The target is the heme utilization cytosolic carrier protein HutX.

Target sequence: MTQTIDTEIVHPSHHTDADSQSMLRQRFINQPDLMPAQLASELGIAELDVVAALPQAQRVFLSLTQIDELLQSLPEWGPLTTIVMLSGSVFEFKGDFPQGKFAHGYYNLYSKGDGLHGHLKLDNMRAIALISRPFRGSESHSINFFGPQGEVVFKVYLGRDKQRVLFPEQVRRFKTLASTFATQ

Starting minibinder sequence: LRRRDEGEIDYALDYVIQQALAELARMLRAGSDDVERYFSSAKAWIKEFGDSDADYFRRQFRRVKRAQ

Predicted structure:
């Protein structure tokens, strides 16, 4: 298997040990449904380093210069699922991604009513990855945001209707982002 | 406690399941005597949130064991 990480824009991983990368890739070959968070936790390494070892068809790193435009667009995508992880705890919000404003090194999330609210420390975002991998056999896409040590800060999963079908417009927007940066 | 229906995916619970599977993998590699106790306890707890999630956890644990 040949694996290359060609992110001429921003390469987030500092993991340069070719033997370690080969072992990670082999784990995904041997268990194609293995989840990156599971493997990262098992090995005690940053999830970003695990994501970098995914097959190229399954992940696209975005330039950090696109983070502002991406965040500002998400409220227009409709219902999504956002999960936030910290020290093994996880919070989940289903609904529209909140509007936001840039100020003082944050993207400040403002919800109408009872929605997701918070402050994203953009200066600390090290990487953004678009990930396309089956979720328990179903097509699934997510936008993953990584902090300074390569830890996941939060993930945004594409939403589904009541029949568990991905919203077609969200898939189109996601694939447009992915195709813009697909180099392999 | 509200149980998840078939039309709603619980990504937060899935993340916790991934952490439990990672711990089981580490325990197996270390030769821990507690593997089956941890598995049974975690499965029972996961089942309170969803039968399909507990079934998925059980299936994935079998794969973790075979990979050892």
């Amino acid at each position: 298997m040949t694996q290359t990480i060609d992110t001429e824009i921003v390469h987030p991983s500092h993991h340069t040990d070719a033997d370690s990368q080969s072992m990670l890739r082999q784990r995904f070959i041997n268990q194609p449904d293995l989840m990156p968070a599971q493997l990262a936790s098992e090995l005690g390494i940053a999830e970003l380093d695990v994501v970098a070892a995914l097959p190229q068809a399954q992940r696209v790193f975005l330039s950090l210069t696109q983070i502002d435009e991406l965040l500002q667009s998400l409220p227009e995508w409709g219902p999504l699922t956002t999960i936030v992880m910290l020290s093994g705890s996880v919070f989940e919000f289903k609904g529209d991604f909140p509007q936001g404003k840039f100020a003082h090194g944050y993207y400040n999330l403002y919800s109408k009513g009872d929605g997701l609210h918070g402050h994203l420390k953009l200066d600390n975002m090290r990487a953004i990855a678009l990930i396309s991998r089956p979720f328990r056999g179903s097509e699934s896409h997510s936008i993953n945001f990584f902090g300074p040590q390569g830890e996941v800060v939060f993930k945004v999963y594409l939403g589904r209707d009541k029949q568990r079908v991905l919203f077609p417009e969200q898939v189109r927007r996601f694939k447009t982002l992915a195709s813009t940066f697909a180099t392999q | 406690l509200r149980r998840r229906d078939e039309g709603e995916i619980d990504y937060a619970l899935d993340y916790v399941i991934q952490q439990a599977l990672a711990e089981l993998a580490r325990m197996l590699r270390a030769g821990s005597d507690d593997v089956e106790r941890y598995f049974s306890s975690a499965k029972a707890w996961i089942k309170e949130f969803g039968d399909s999630d507990a079934d998925y956890f059980r299936r994935q644990f079998r794969r973790v064991k075979r990979a050892q």

Nothing here was measured in an experiment: the structures and the effects on binding are all computational predictions.

Round 1 introduces D14Q/Q19R/A22S, and the variant ranks far lower than the starting design, which remains the incumbent. In the binder's first helix, Gln14 replaces a salt bridge to target Arg136 with a hydrogen bond. Position 19 gives up its hydrogen bond to target Ser41 for one to the backbone of Gly88. Binder Ser22 hydrogen-bonds to target Gln38 and Glu42, where alanine simply packed. The new polar contacts apparently do not repay the losses, although no single mutation can be blamed.

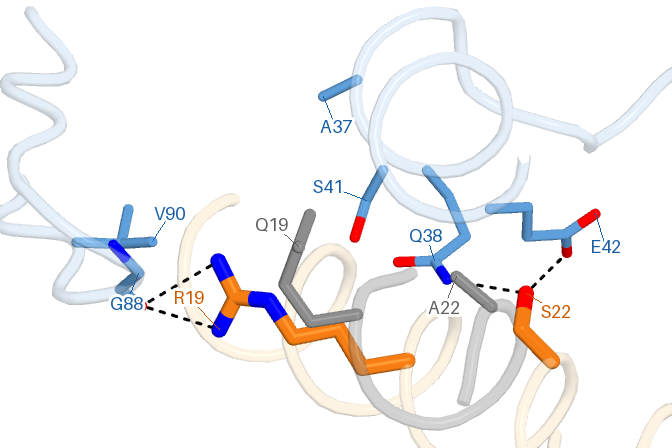
A22S and Q19R are shown near target Gln38, Ser41, Glu42 and Gly88, with old side chains in gray, new ones in orange and target residues in blue. Throughout, dashed lines are the polar contacts of just the one model drawn; the text counts only contacts that most of the models share.

In round 2, Y11E/Y15E/R29Y is predicted to be strongly deleterious. Binder Tyr11 lies against target Thr81, Glu92, Phe135 and Tyr157, while binder Tyr15 covers target Ala37, Met85 and Val90. The glutamates form salt bridges to target Lys94 and Lys155, but Glu11 loses Phe135 and sits near the like charge of Glu92. Position 29 also loses its salt bridge to target Glu42. This largely nonpolar patch probably suits rings better than carboxylates.

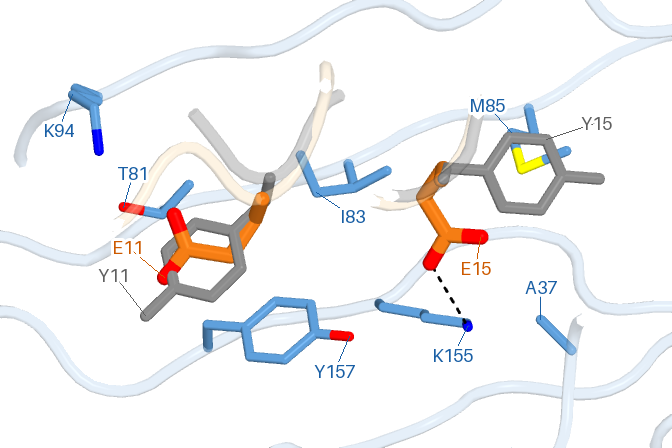
Y11E and Y15E are shown with target Thr81, Ile83, Met85, Lys94, Lys155 and Tyr157.

Round 3 tests E6A/E8D/A22I, which is much less likely to bind, by the model. In the binder's opening loop, Ala6 loses a backbone hydrogen bond to target Arg164, and the shorter Asp8 scarcely reaches target Lys94. Binder Ile22 still meets target Ser41 and Glu42, but both it and nearby Leu21 lose target Gln38. The branched side chain may be holding the helix away from the surface.

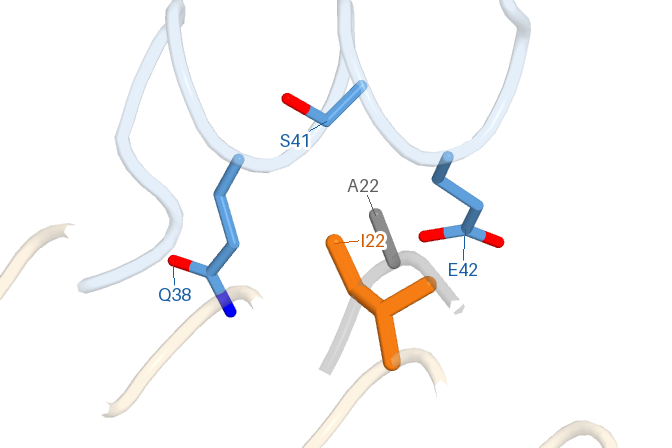
A22I is shown beside target Gln38, Ser41 and Glu42.

The mutation in round 4, L21H, ranks lower than the incumbent. Histidine rests against target Gln38 as leucine did. Elsewhere, binder Arg63 loses its salt bridge to target Asp33, while binder Tyr15 gains a hydrogen bond to target Lys155. Position 21 may prefer an aliphatic side chain, but these contacts give no clear explanation.

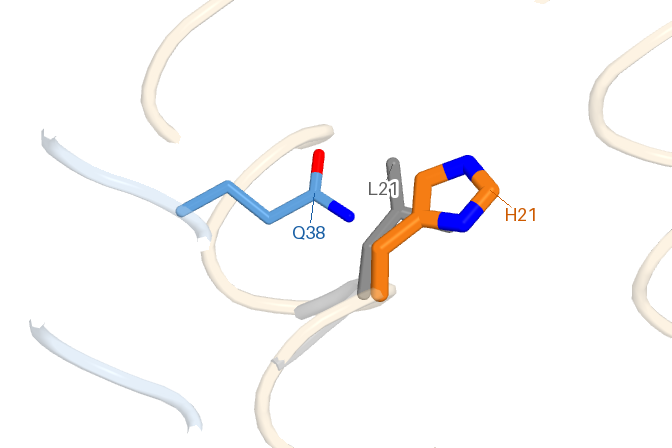
L21H is shown next to target Gln38.

Round 5 combines E6P/Y11P/R63K, and the result is inferior by the score. Binder Pro6 preserves the backbone bond to target Arg164, and binder Lys63 keeps the salt bridge to target Asp33 while adding contact with Gln31. Binder Pro11 loses target Phe135 and the backbone hydrogen bond to Glu92. Proline has neither an aromatic ring nor an amide hydrogen to donate, which makes position 11 a plausible source of the penalty.

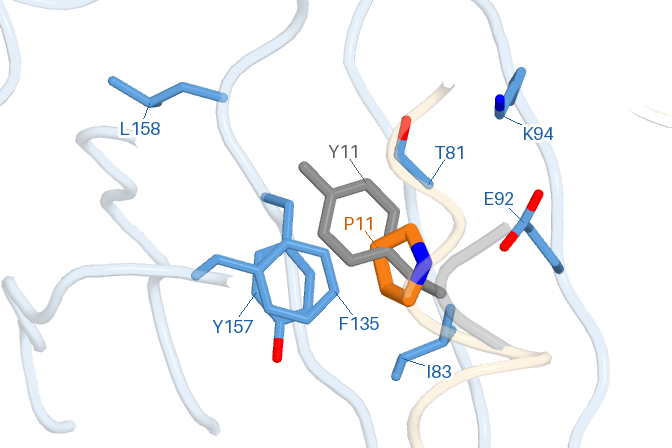
Y11P is shown among target Thr81, Ile83, Glu92, Phe135 and Tyr157.

In round 6, Q18M is predicted to be deleterious. Binder Gln18, in the first helix, lies against target Met35 and Gln38 and hydrogen-bonds to the backbone of the latter. Methionine preserves the packing but cannot donate that bond, suggesting that an amide suits this site better than a nonpolar chain of similar size.

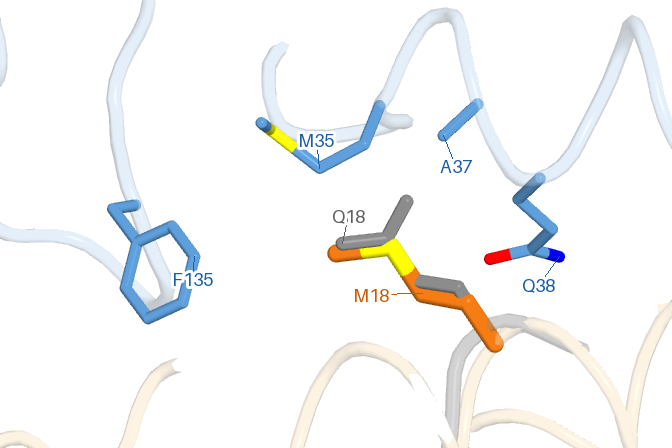
Q18M is shown with target Met35, Ala37, Gln38 and Phe135.

Round 7 brings E6K/A22L/R63S, which ranks far lower. Binder Lys6 loses the backbone bond to target Arg164, and binder Ser63 gives up the salt bridge to target Asp33. With leucine at position 22, as with isoleucine, binder residues 21 and 22 lose target Gln38, and binder Gln18 loses target Met35. The repeated pattern suggests that there is little room at position 22, though neither round isolates it.

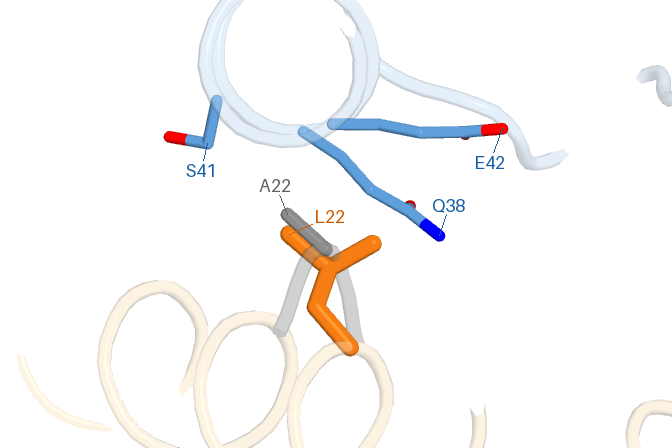
A22L is shown beside target Gln38, Ser41 and Glu42.

With R26E, in round 8, the design is far inferior by the score. Binder Arg26, in the first helix, hydrogen-bonds to the backbone of target Ser41 and lies along Glu42. Glutamate loses the bond and only grazes Glu42. The cost could come from removing the arginine contacts, from placing a negative charge near another, or from both.

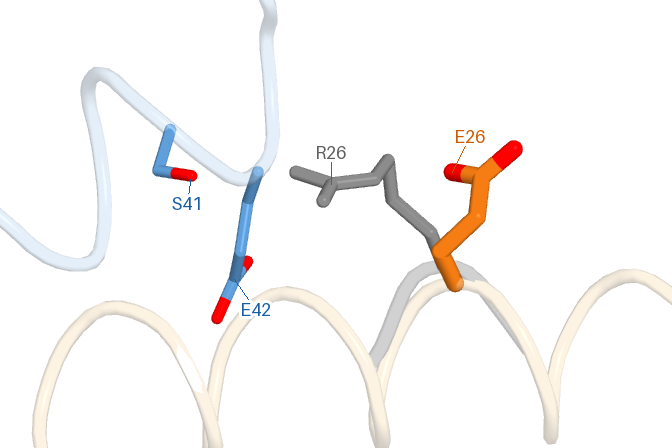
R26E is shown with target Ser41 and Glu42.

Round 9 tests R63K alone, and it is predicted to be beneficial, so the variant becomes the incumbent. In the binder's third helix, lysine retains the salt bridge that arginine made to target Asp33 and also settles against target Gln31. That added packing may explain the gain. The same mutation was present in round 5, where the prolines presumably outweighed it: a combination can conceal a useful change.

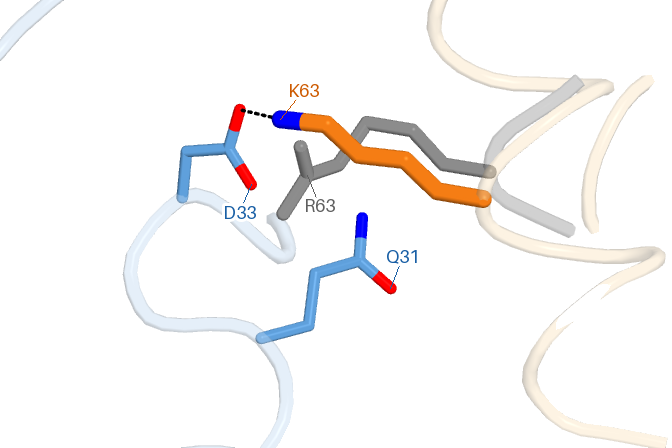
R63K is shown with target Gln31 and Asp33.

In round 10, D10S is predicted to be neutral and is not carried forward. Asp10, in the binder's opening loop, sits near the like charge of target Glu92. Serine removes that pairing and makes little contact, while binder Tyr11 stops packing against Glu92. Any relief from repulsion may be small, or offset by the lost packing.

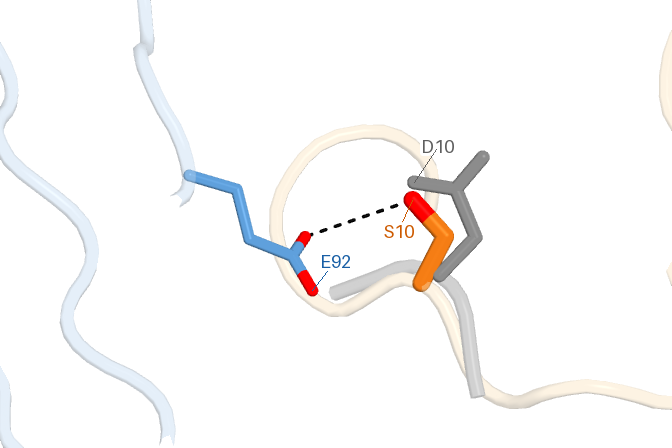
D10S is shown next to target Glu92.

Round 11 introduces R4S/Y11F/A22G, which ranks higher and becomes the incumbent, with Lys63 retained. Binder Ser4 makes a backbone hydrogen bond to target Arg164, where arginine had no steady contact. Binder Phe11 keeps target Thr81, Phe135 and Tyr157 and the backbone bond to Glu92, so the tyrosine hydroxyl appears dispensable. Binder Gly22 only brushes the residues that alanine packed against, and binder Gln19 now reaches target Ser41 through a backbone hydrogen bond. Glycine may allow the helix a closer approach, but the credit belongs to the three mutations together.

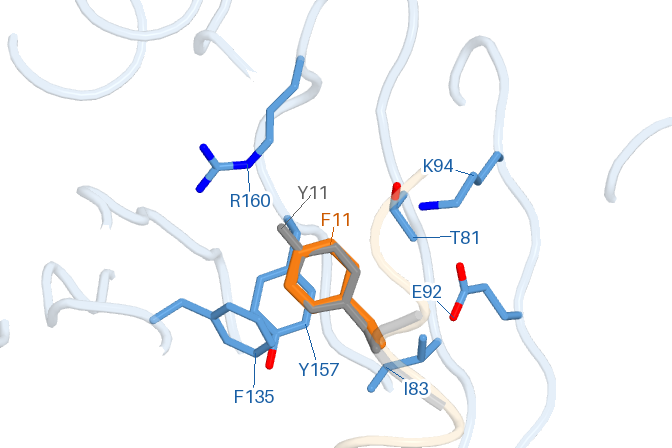
Y11F is shown among target Thr81, Glu92, Phe135 and Tyr157.

The round 12 variant, R26A/R29T/Q60A, ranks about level with the incumbent, which stays. Binder Ala26 still touches target Glu42 but loses the hydrogen bonding to Ser41, which gains a backbone bond with binder Glu23. Binder Thr29 loses the salt bridge to Glu42, and Ala60 gives up only marginal contacts. Both arginines thus seem replaceable in this setting, which points to the added negative charge as the likelier problem in R26E.

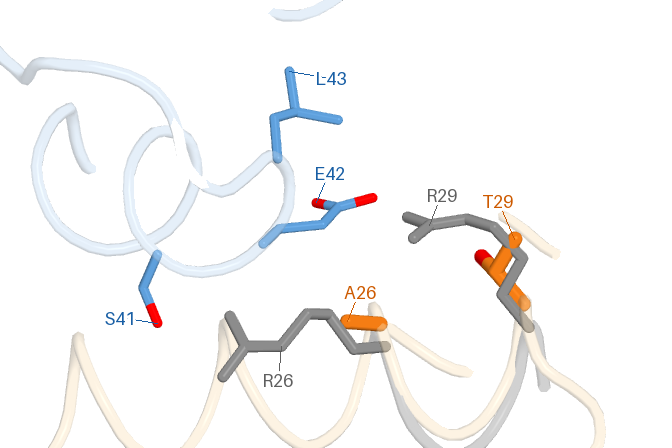
R26A and R29T are shown with target Ser41, Glu42 and Leu43.

Round 13 tests R29K/Y56W/Q60N, and the model finds it much less likely to bind. Binder Lys29 keeps the salt bridge to target Glu42 but approaches the like charge of target Arg27. In the binder's third helix, Trp56 keeps target Arg136 and adds Asp33, which Asn60 hardly reaches. Binder Glu8 loses its salt bridge to target Lys94, and binder Lys63 loses target Gln31. Even conservative substitutions can apparently disturb contacts elsewhere in an interface.

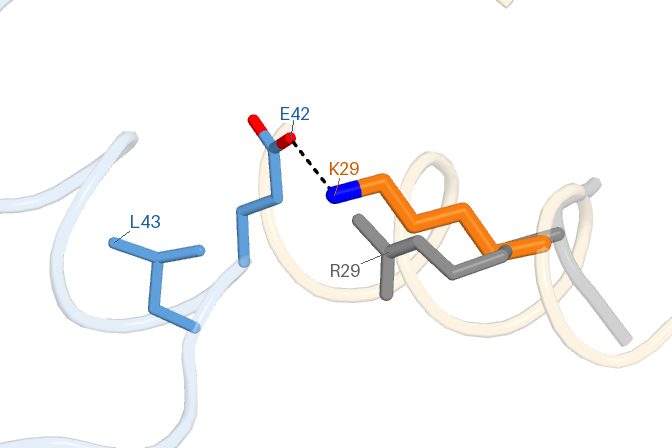
R29K is shown beside target Glu42 and Leu43.

In round 14, Q60K is predicted to be strongly deleterious. Binder Gln60 only skims target Gln31 and Asp33, whereas lysine hydrogen-bonds to the Asp33 backbone. However, the binder's opening loop loses the contacts of Ser4 and Ile9 with target Arg164, and the salt bridge from Glu8 to target Lys94. The local bond may come at the price of a shift in how the whole binder sits.

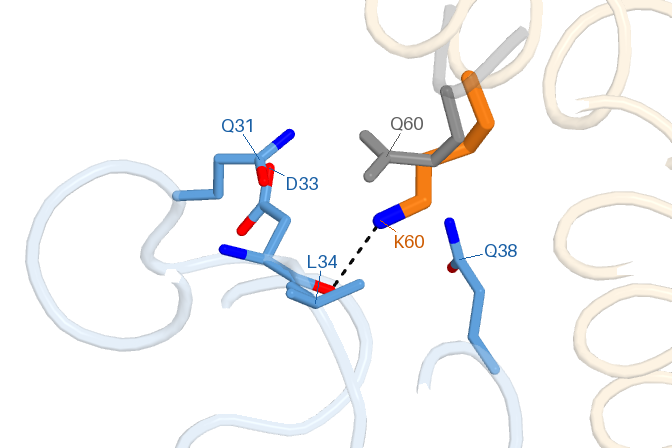
Q60K is shown with target Gln31, Asp33, Leu34 and Gln38.

Round 15 makes S41G in the binder, with an essentially unchanged score, and the mutation is not kept. This serine, distinct from target Ser41, lies in the binder's second helix. Neither it nor glycine makes steady contact with HutX, which is consistent with a neutral prediction.

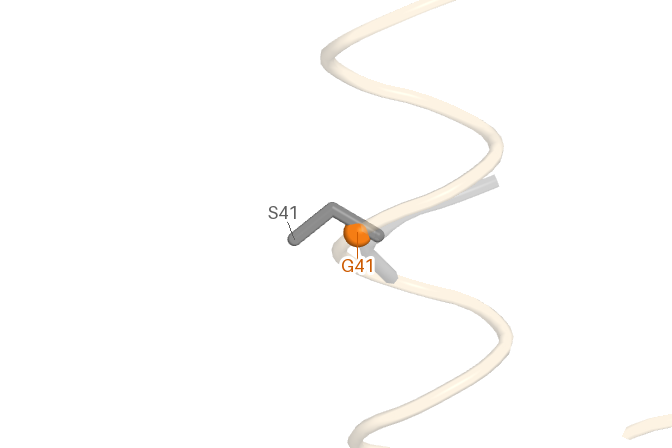
S41G is shown on the binder, with no target residue close enough to draw.

The combination in round 16, Q18M/D53R/Y56F, ranks far lower. The variant cannot be placed reliably on the target, so its contacts are unknown. In the incumbent, binder Asp53 forms a salt bridge with target Arg136, and binder Tyr56 lies against the same residue. Arginine at position 53 could turn attraction into repulsion, and Q18M was already unfavorable alone.

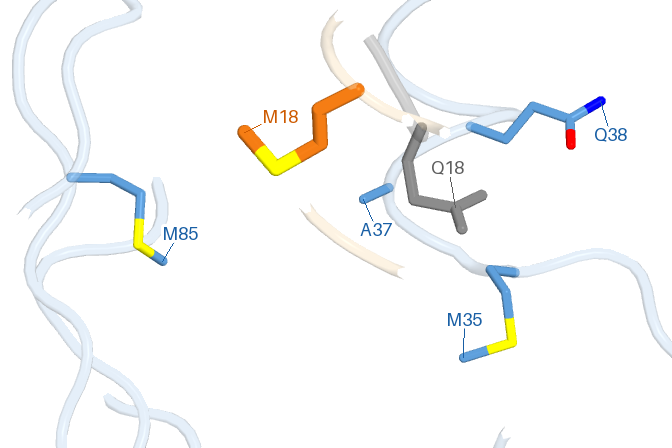
Q18M is shown with the variant laid onto the incumbent's pose, near target Met35, Ala37, Gln38 and Met85.

Round 17 tries Q18Y, which is inferior by the score. Tyrosine keeps the glutamine's packing against target Met35, Ala37 and Gln38 and extends to Phe135. Meanwhile, binder Glu8 loses its salt bridge to target Lys94, and binder Ile9 loses target Arg164. As with methionine, a more hydrophobic side chain seems a poorer fit than glutamine, here despite broader contact.

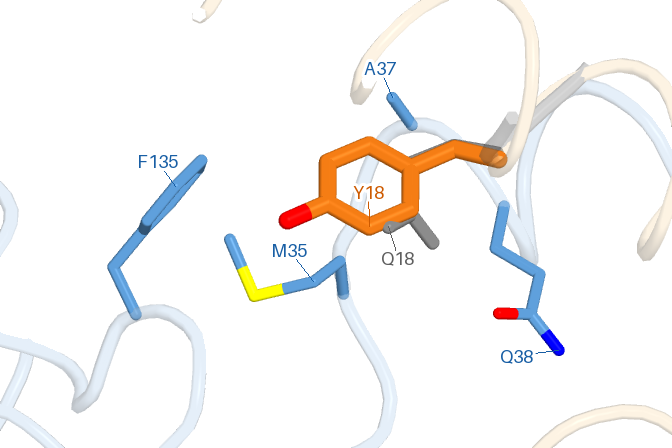
Q18Y is shown with target Met35, Ala37, Gln38 and Phe135.

In round 18, E8L/L21E/Y56I is much less likely to bind, by the model. No dependable bound arrangement emerges, so only the old contacts offer clues. The mutations remove the charge that pairs with target Lys94, put a carboxylate where leucine met target Gln38, and take away the ring beside target Arg136. Any of these could contribute.

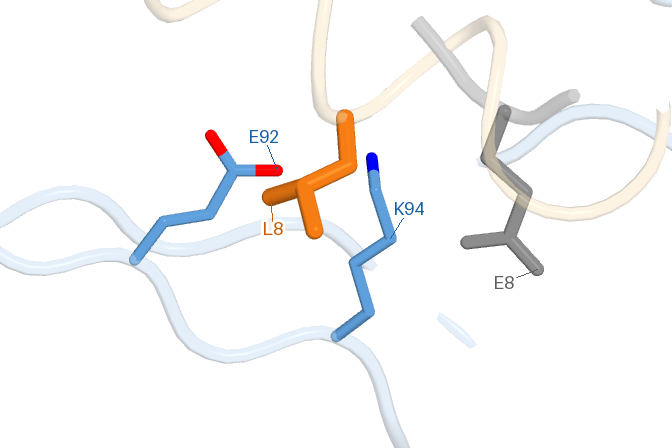
E8L is shown with the variant laid onto the incumbent's pose, near target Glu92 and Lys94.

The best design overall is the incumbent from round 11, which carries R4S/Y11F/A22G/R63K, ranks higher than the start and has a confidently predicted interface.

Final sequence: LRRSDEGEIDFALDYVIQQALGELARMLRAGSDDVERYFSSAKAWIKEFGDSDADYFRRQFRKVKRAQ

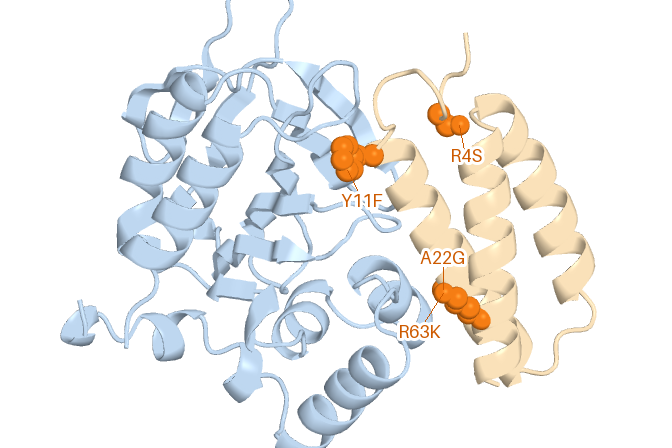
The final complex is shown with the target in pale blue, the binder in pale orange and the side chains that differ from the start as orange spheres.

The predictions favor a binder whose opening loop and first helix make backbone hydrogen bonds to target Arg164, Lys94 and Glu92, supported by a salt bridge from binder Glu8 to Lys94. They favor aromatic rings at binder positions 11 and 15, the first against target Thr81, Phe135 and Tyr157 and the second over Met85 and Val90. Further along that helix, the preferred residues are glutamine at 18 and leucine at 21, both against target Gln38, and probably glycine or alanine at 22. In the best design, binder Asp14, Asp53 and Tyr56 surround target Arg136, and lysine is preferred to arginine at 63, opposite target Asp33 and Gln31.

Single mutations argue against methionine or tyrosine at binder position 18, histidine at 21, glutamate at 26 and lysine at 60. Combined mutations argue, less directly, against acids at 11 and 15, proline at 11, bulk at 22 and removal of the acids facing target Arg136. Throughout, an added contact is no guarantee of better predicted binding, especially when the opening loop loses contacts in exchange.